Antibody side chains against a Chitinivorax anti-anti-sigma factor

The starting design is an antibody Fv whose heavy-chain and light-chain loops sit against a helical face of its target, an anti-anti-sigma factor from Chitinivorax. All structures and binding changes described here are computational predictions, not laboratory observations.

Target sequence: MQIRTERSDRKMKLILAGYFTFDAYREFKNQYTPLLESGDFSELEIDLGQVEYLDSSALGMLLLLRERMDNKPVVLSNAQGTVKQVLEVANFHHLFTMR

Starting design: VH: EVQLVQSGAEVKKPGASVKVSCKASGYNILLYSTYWVRQAPGQGLEWIGEIVALIGLTNFNEKFKSRATLTVDTSTSTAYLELSSLRSEDTAVYYCAREGLTYYWGQGTLVTVSS VL: DIQMTQSPSSLSASVGDRVTITCKASQNIYEVLAWFQQKPGKAPKGLIRSASKLVSGVPSRFSGSGSGTDFTLTISSLQPEDFATYYCQQSLYDPVTFGQGTKVEIK

Co-folded model of the target and the binder:
Amino acid sequence: MQIRTERSDRKMKLILAGYFTFDAYREFKNQYTPLLESGDFSELEIDLGQVEYLDSSALGMLLLLRERMDNKPVVLSNAQGTVKQVLEVANFHHLFTMR
Amino acid sequence: EVQLVQSGAEVKKPGASVKVSCKASGYNILLYSTYWVRQAPGQGLEWIGEIVALIGLTNFNEKFKSRATLTVDTSTSTAYLELSSLRSEDTAVYYCAREGLTYYWGQGTLVTVSS
Amino acid sequence: DIQMTQSPSSLSASVGDRVTITCKASQNIYEVLAWFQQKPGKAPKGLIRSASKLVSGVPSRFSGSGSGTDFTLTISSLQPEDFATYYCQQSLYDPVTFGQGTKVEIK
């Protein structure tokens, strides 16, 4: 899985591409941790538009991120096809802002 | 309140194994990484590894990877470190800690390895 | 592995002194740096998280600063209870690594 970071003012965006699965844990955590620790941001967006597949480990990783955000918004954006269906079945719209 | 309570001191011979427990209370052990750290007498802190129970992931310092096993029993909210093929240089205080915005540490477990 | 180098290894200071301990990371760790205090026979205690954020319940005489590779812990007015060893820790990259420690002795 590839991850690209974009910053706009106090909003941070992680653009994920490829397979969001168990093997992505360390890379995903390494990308978001500096953003959380900086204290300079008001929300974090996870752009799923280029994610081809995610599994239950990816859902768990998103839940771990949410716990670390300490009430700051986490946005899940651009989910397509099967990825969108998995998030909907898991009722993630109750836990995250989805666009 | 968040609390980590570890099992008591152990004395082992070289070549044996030890299993240290770390009972967590005041939080959901699934939602946090549990770190294991040791400190040999008079020495600094050394990270052994971590377990992230929600996703079933373990990461190890390469130094320990062949000998260390990390597990979590979610029904008892207890993390375990098992270290095998013990040597005298494994004599240390072993700590568990909850990683996160605030670290919480167990009280430590002295493991003494001597012939 | 990311090496965390503390300076000094030890120091002696008087009550009321300003004490400064430095920590240098071998690579950029952004603000993913914590400071811990450890007294003999005790578990480490968190003082500073995120390089500069004071942990709840920690006296305000403790402060942290820095980002990237260079970090500082400051005790603005040393107290008798501050006799301890201090460790910095990076937790951004595996393996998680600690500085060698700085022993602070009260004269």

Numbering runs sequentially along each chain and follows no antibody convention. The second heavy-chain loop lays Val52, Leu54, Ile55 and Leu57 over a largely hydrophobic target patch of Phe22, Tyr25, Ser57, Gly60 and Leu64. The light chain follows the target helix from Arg26 to Glu37, and acidic residues of the antibody pair with target Arg26, Lys29 and Arg68. Each variant is made from the best design so far, called the parent sequence, and is compared with it.

The first variant has asparagine in place of heavy-chain Tyr32, which rests against target Glu67 and hydrogen-bonds to it, and tyrosine in place of light-chain Val32, which contacts target Thr33 and Glu37. With these swaps, predicted association with the target deteriorates. The asparagine finds no lasting partner, and the tyrosine trades valine's contacts for a hydrogen bond to the backbone of target Asn30. Either loss could be responsible.

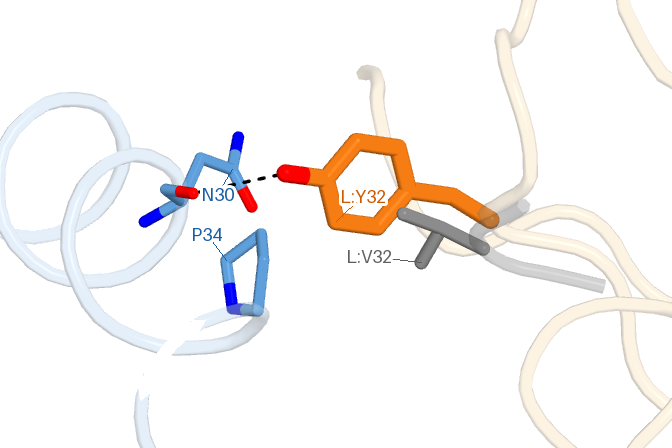
Tyrosine (orange) in place of light-chain Val32 (gray), with target Asn30 and Pro34 in blue. Only one of the repeated predictions is pictured each time, with dashes for its possible hydrogen bonds; the text counts only contacts that most of the models share.

Next comes serine in place of heavy-chain Leu31, which only grazes target Leu64 and Glu67. Applied to the parent sequence, this swap is predicted to disfavor binding strongly. No reliable bound arrangement emerges. Leucine's faint contacts do not explain so large an effect; perhaps its hydrophobic bulk supports the loop.

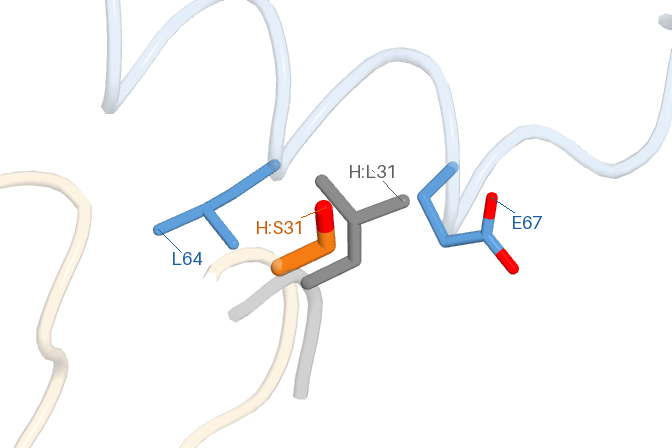
Serine in place of heavy-chain Leu31, with target Leu64 and Glu67.

Now take proline in place of heavy-chain Gly56, which brushes target Phe22, and glycine in place of light-chain Glu31, which brushes target Glu37 and Ser38. This variant is expected to leave the antibody less able to bind. The proline just reaches target Ser57, and the new glycine makes no stable contact. Proline restricts a backbone and glycine loosens it, so altered loop shape is a possible cause.

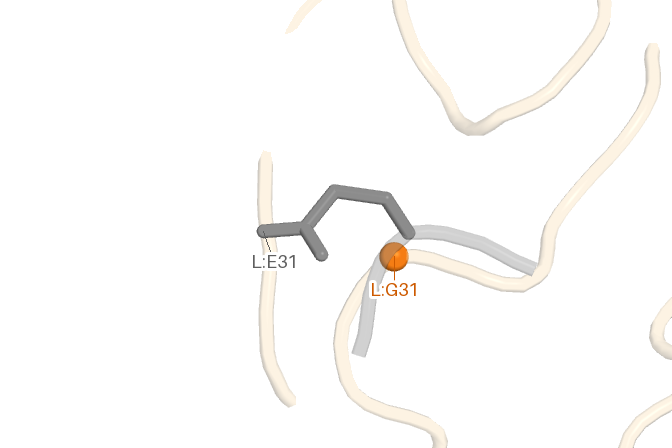
Glycine in place of light-chain Glu31, with no target residue near enough to draw.

Light-chain Lys53 lies at the rim, just within reach of target Leu36, Glu37 and Gly39. Introducing tyrosine in its place lowers computed binding. The ring merely skims target Pro34, and light-chain Asp94 loses its packing against target Arg26. Removing a positive charge near target Glu37 may also cost something.

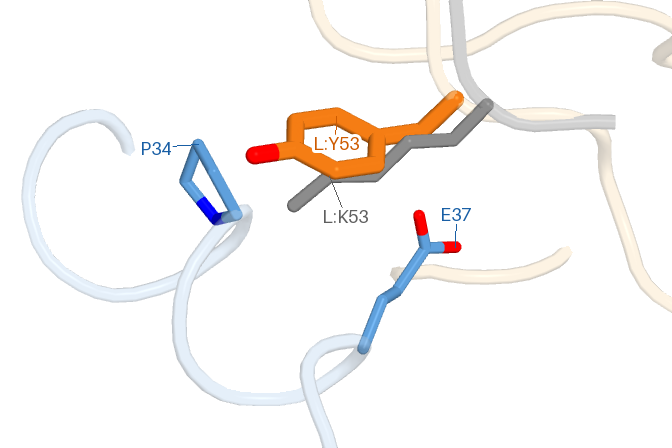
Tyrosine in place of light-chain Lys53, with target Pro34 and Glu37.

Consider isoleucine in place of light-chain Tyr93, which leans on target Asn30. This form of the antibody is predicted to grip the target far less tightly, and its position becomes uncertain. A shorter, branched side chain may fail to replace the ring's broad surface or its support of the loop.

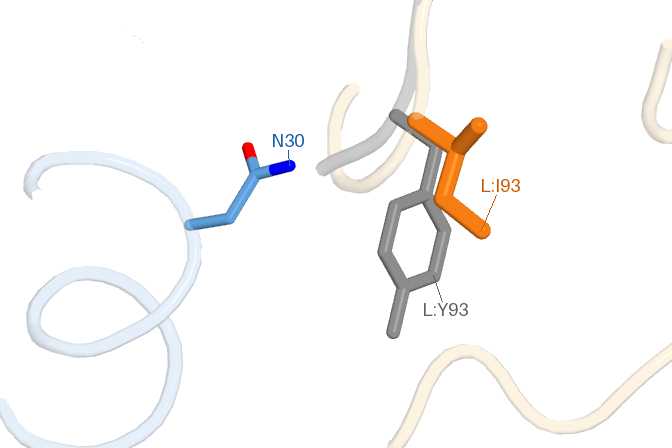
Isoleucine in place of light-chain Tyr93, overlaid on the parent complex beside target Asn30.

Light-chain Tyr30 lies against target Pro34. With phenylalanine in its place, modelled association weakens. The ring still meets the proline, so the contacts do not explain the result. The missing hydroxyl may matter through its interactions with water or with the antibody itself.

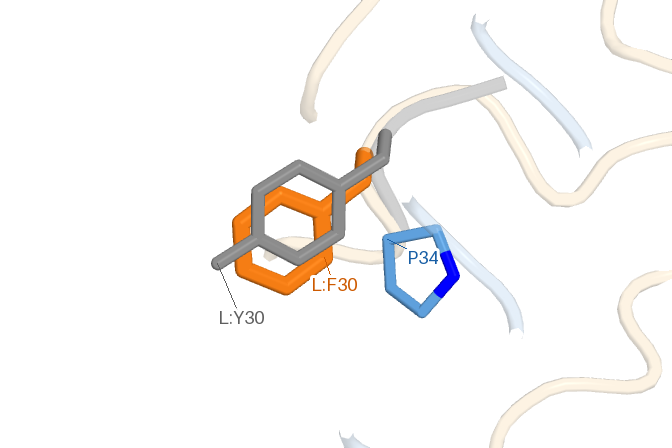
Phenylalanine in place of light-chain Tyr30, with target Pro34.

Another variant has valine in place of heavy-chain Leu31, at the edge of target Leu64 and Glu67, and tryptophan in place of light-chain Ser50, which touches and hydrogen-bonds to target Glu37. Applied to the parent sequence, the pair disfavors predicted binding. Valine sits more firmly against both target residues and adds a backbone hydrogen bond to target Arg68, while tryptophan contacts target Asn30 and Pro34. Losing serine's hydrogen bond may outweigh these gains, though neither swap is isolated.

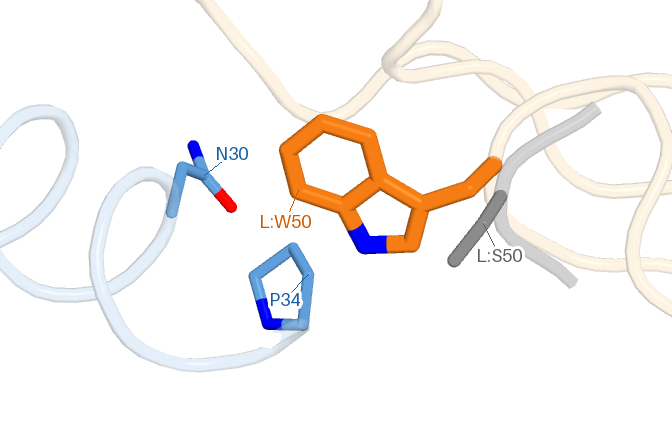
Tryptophan in place of light-chain Ser50, with target Asn30 and Pro34.

Heavy-chain Leu57 rests on target Phe22 and Tyr25. The variant with isoleucine in its place is expected to be less able to bind. Both aromatic partners remain, so the contacts offer no clear cause. Branching closer to the backbone may fit these rings less well.

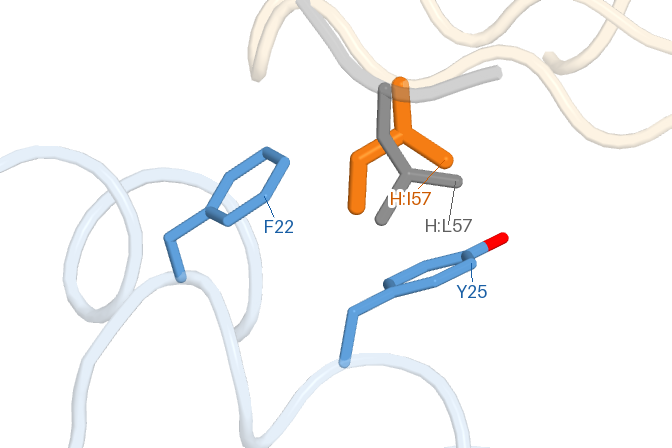
Isoleucine in place of heavy-chain Leu57, with target Phe22 and Tyr25.

Next are leucine in place of heavy-chain Tyr35, which has no persistent target contact, and threonine in place of light-chain Leu92, which covers target Thr33 and Pro34. Introducing both lowers predicted binding. The new leucine also stays off the target, and threonine only grazes target Arg26 and Asn30. Lost nonpolar packing is a plausible cause, although removing the tyrosine could disturb the antibody internally.

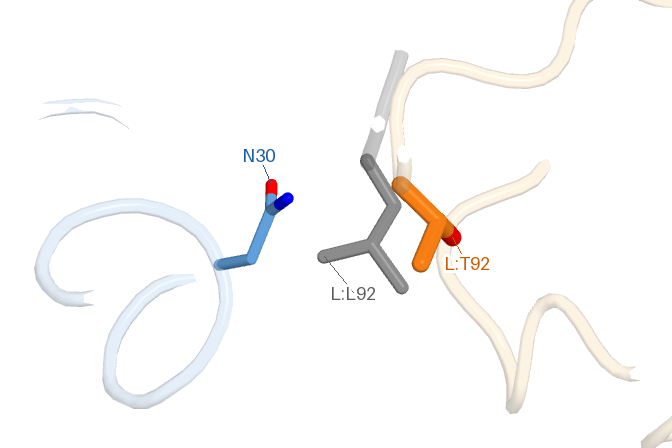
Threonine in place of light-chain Leu92, with target Asn30.

Now take asparagine in place of heavy-chain Ser33, which lacks a regular target partner, and glutamate in place of light-chain Asp94, which lies against target Arg26 in a salt bridge. This form is predicted to grip more tightly, and both swaps enter the parent sequence. Asparagine hydrogen-bonds to target Tyr25, while glutamate preserves the packing and salt bridge. Longer reach may help at either position, but the credit cannot be divided.

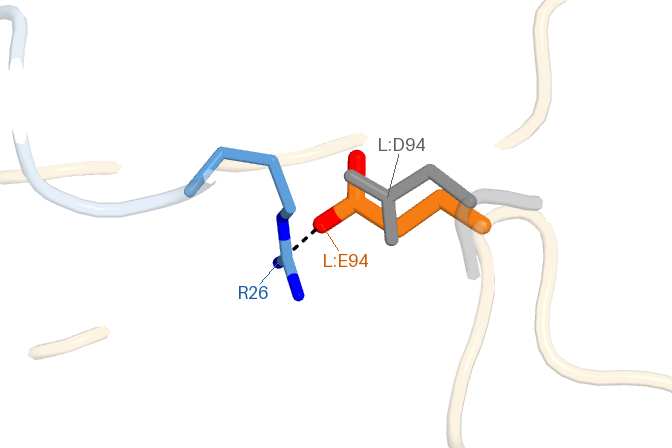
Glutamate in place of light-chain Asp94, with target Arg26.

In this parent sequence, heavy-chain Val52 contacts target Tyr25, and heavy-chain Glu99 forms a salt bridge with target Arg68. With tryptophan in place of Val52 and glutamine in place of Glu99, computed association deteriorates sharply. The antibody cannot be placed with confidence. The large ring may crowd the interface, and a neutral amide cannot keep the salt bridge; either could explain the drop.

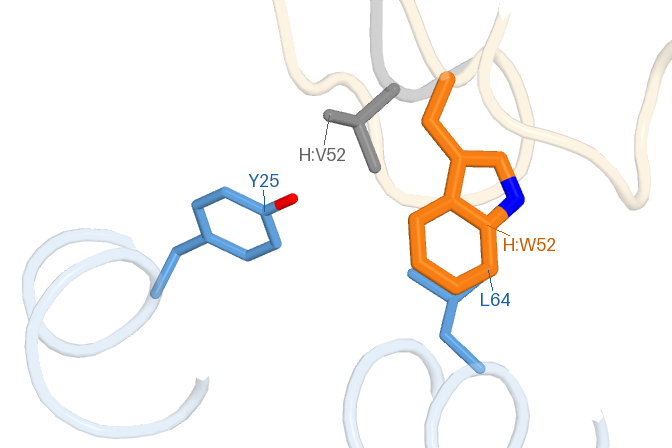
Tryptophan in place of heavy-chain Val52, overlaid on the parent complex beside target Tyr25 and Leu64.

Consider asparagine in place of heavy-chain Leu31, still skimming target Leu64 and Glu67, with isoleucine in place of light-chain Val32, set against target Thr33 and Glu37. Applied to the parent sequence, these swaps are predicted to disfavor binding heavily. No dependable complex results. This resembles the serine result at heavy-chain position 31 and suggests that polar residues suit it poorly, though isoleucine's added bulk may contribute.

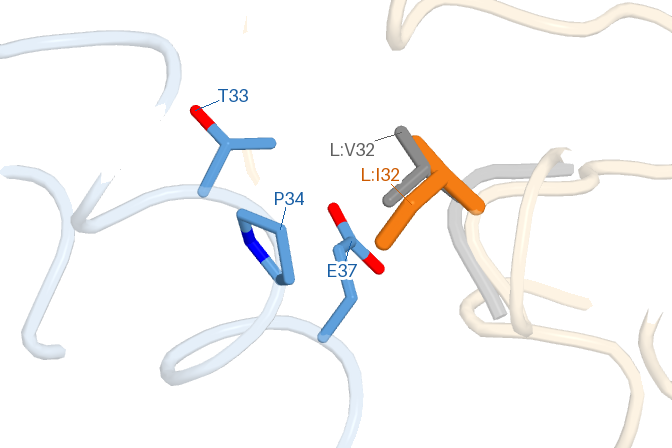
Isoleucine in place of light-chain Val32, with target Thr33, Pro34 and Glu37.

Heavy-chain Ile55 nestles among target Tyr25, Ser57, Gly60 and Met61. Lysine in its place is expected to leave the antibody much less able to bind. The bound geometry is no longer well defined. Probably this largely nonpolar pocket cannot compensate a charged amine for the water it would lose on burial.

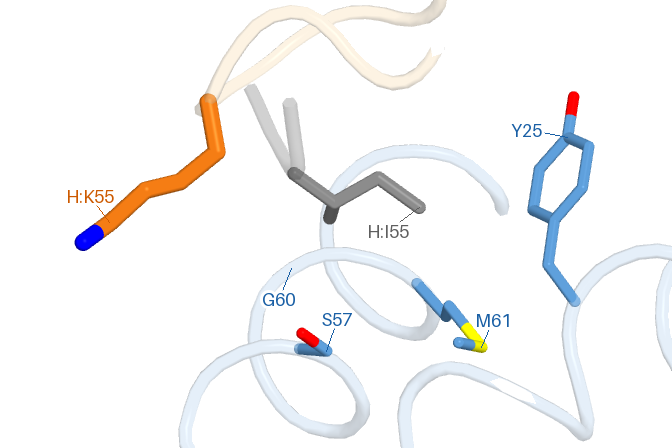
Lysine in place of heavy-chain Ile55, overlaid on the parent complex among target Tyr25, Ser57, Gly60 and Met61.

Another variant has phenylalanine in place of heavy-chain Leu54, which covers target Gly60, Leu63 and Leu64, and threonine in place of heavy-chain Glu99, the partner of target Arg68. Introducing both greatly lowers predicted binding, with no trustworthy placement on the target. The ring may be too bulky, but as in the glutamine variant, the charge at position 99 is also gone.

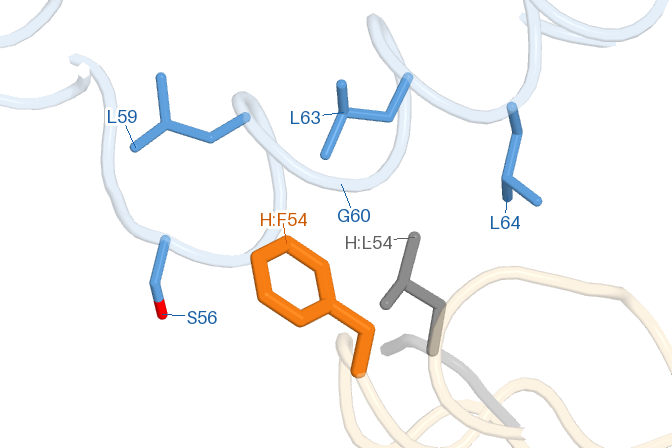
Phenylalanine in place of heavy-chain Leu54, with target Ser56, Leu59, Gly60, Leu63 and Leu64.

Next come arginine in place of heavy-chain Tyr32, hydrogen-bonded to target Glu67, and tyrosine in place of heavy-chain Leu57, lying on target Phe22 and Tyr25. This form is modelled as gripping more tightly and becomes the parent sequence. Arginine lies along target Glu67 and forms a salt bridge with it, while tyrosine keeps both aromatic partners. Charge pairing and contact between rings could each help.

The neighbors adjust as well. Heavy-chain Val52 and Ile55 gain contact with target Leu64. Meanwhile heavy-chain Asn33 loses its hydrogen bond to target Tyr25, and heavy-chain Ile55 and Leu101 part from target Met61 and Asp70, respectively.

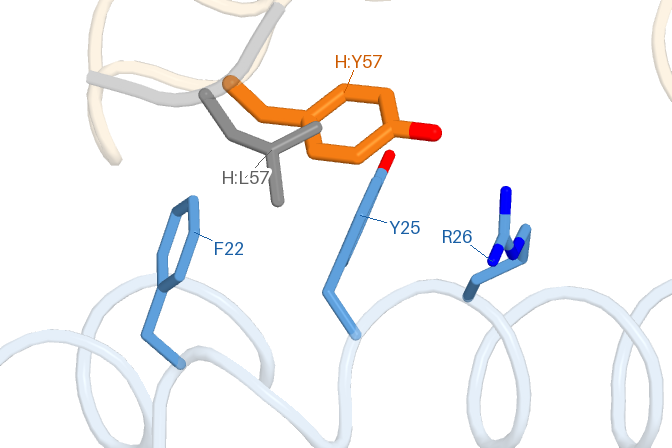
Tyrosine in place of heavy-chain Leu57, with target Phe22, Tyr25 and Arg26.

Heavy-chain Glu99 now bridges target Lys29 and Arg68, and light-chain Glu31 brushes target Glu37 and Ser38. With aspartate in place of Glu99 and tyrosine in place of Glu31, predicted association deteriorates. Aspartate keeps only the bridge to target Arg68, tyrosine settles against target Glu37, and light-chain Glu94 picks up target Lys29. The shorter acid may be unable to span both partners, although both variants that replace light-chain Glu31 also fare worse.

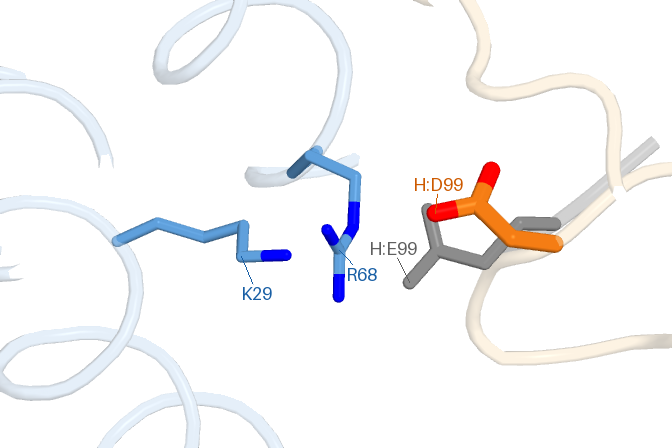
Aspartate in place of heavy-chain Glu99, with target Lys29 and Arg68.

Now take alanine in place of heavy-chain Val52, which contacts target Tyr25 and Leu64. Applied to the parent sequence, this swap favors predicted binding and is kept. Alanine retains only the contact with target Tyr25, and heavy-chain Asn33 regains its hydrogen bond to that residue. A smaller side chain probably lets its neighbors settle, which also fits the poor result of the variant with tryptophan here.

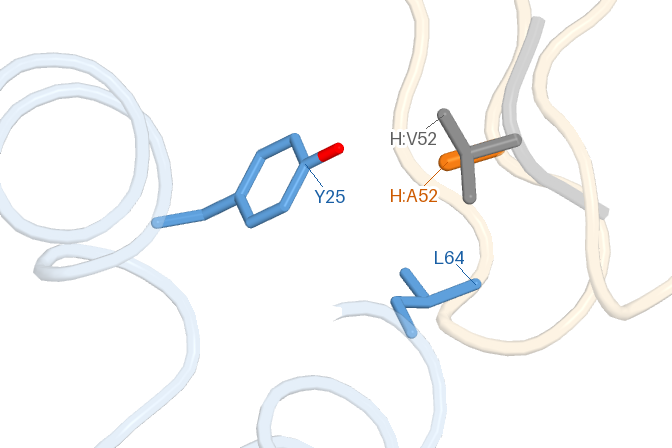
Alanine in place of heavy-chain Val52, with target Tyr25 and Leu64.

This variant is the best design overall, with a confidently modelled interface and far better predicted binding than the start. It carries heavy-chain Arg32, Asn33, Ala52 and Tyr57, together with light-chain Glu94.

Final design: VH: EVQLVQSGAEVKKPGASVKVSCKASGYNILLRNTYWVRQAPGQGLEWIGEIAALIGYTNFNEKFKSRATLTVDTSTSTAYLELSSLRSEDTAVYYCAREGLTYYWGQGTLVTVSS VL: DIQMTQSPSSLSASVGDRVTITCKASQNIYEVLAWFQQKPGKAPKGLIRSASKLVSGVPSRFSGSGSGTDFTLTISSLQPEDFATYYCQQSLYEPVTFGQGTKVEIK

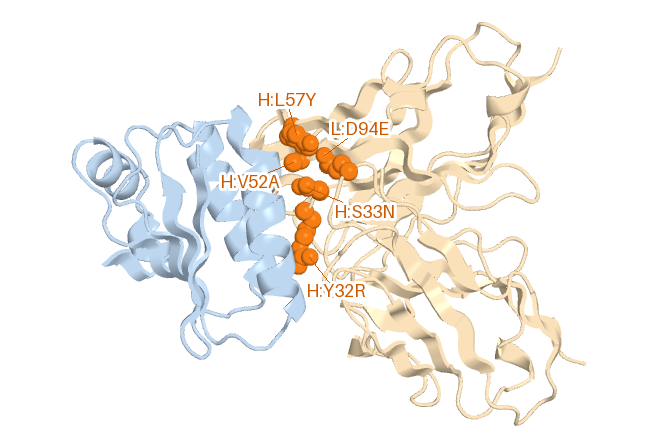
The whole final complex, with the target pale blue, the antibody pale orange and the side chains that differ from the start as orange spheres.

Against this target, the predictions favor a closely fitted hydrophobic center. Aliphatic heavy-chain Leu54 and Ile55 cover the surface around target Gly60 and Leu64, and aromatic heavy-chain Tyr57 meets target Phe22, Tyr25 and Arg26. Beside target Tyr25, they favor a small residue at heavy-chain position 52 and a hydrogen-bonding one at 33.

Around that center they favor complementary charges with enough reach: heavy-chain Arg32 for target Glu67, heavy-chain Glu50 for target Lys29, heavy-chain Glu99 for target Lys29 and Arg68, and light-chain Glu94 for target Arg26. They also favor keeping hydrophobic heavy-chain Leu31 and, on the light chain, the tyrosines at 30 and 93, nonpolar Val32 and Leu92, Lys53, and Ser50 with its hydrogen bond to target Glu37. Of the retained swaps, only the alanine is tested alone; the others are supported as pairs.

The predictions argue most clearly against burying a charge at heavy-chain position 55, putting a small polar residue at heavy-chain position 31, or giving up the ring of light-chain Tyr93. Paired swaps suggest, less firmly, avoiding large rings at heavy-chain positions 52 and 54 and any shortening or neutralizing of heavy-chain Glu99.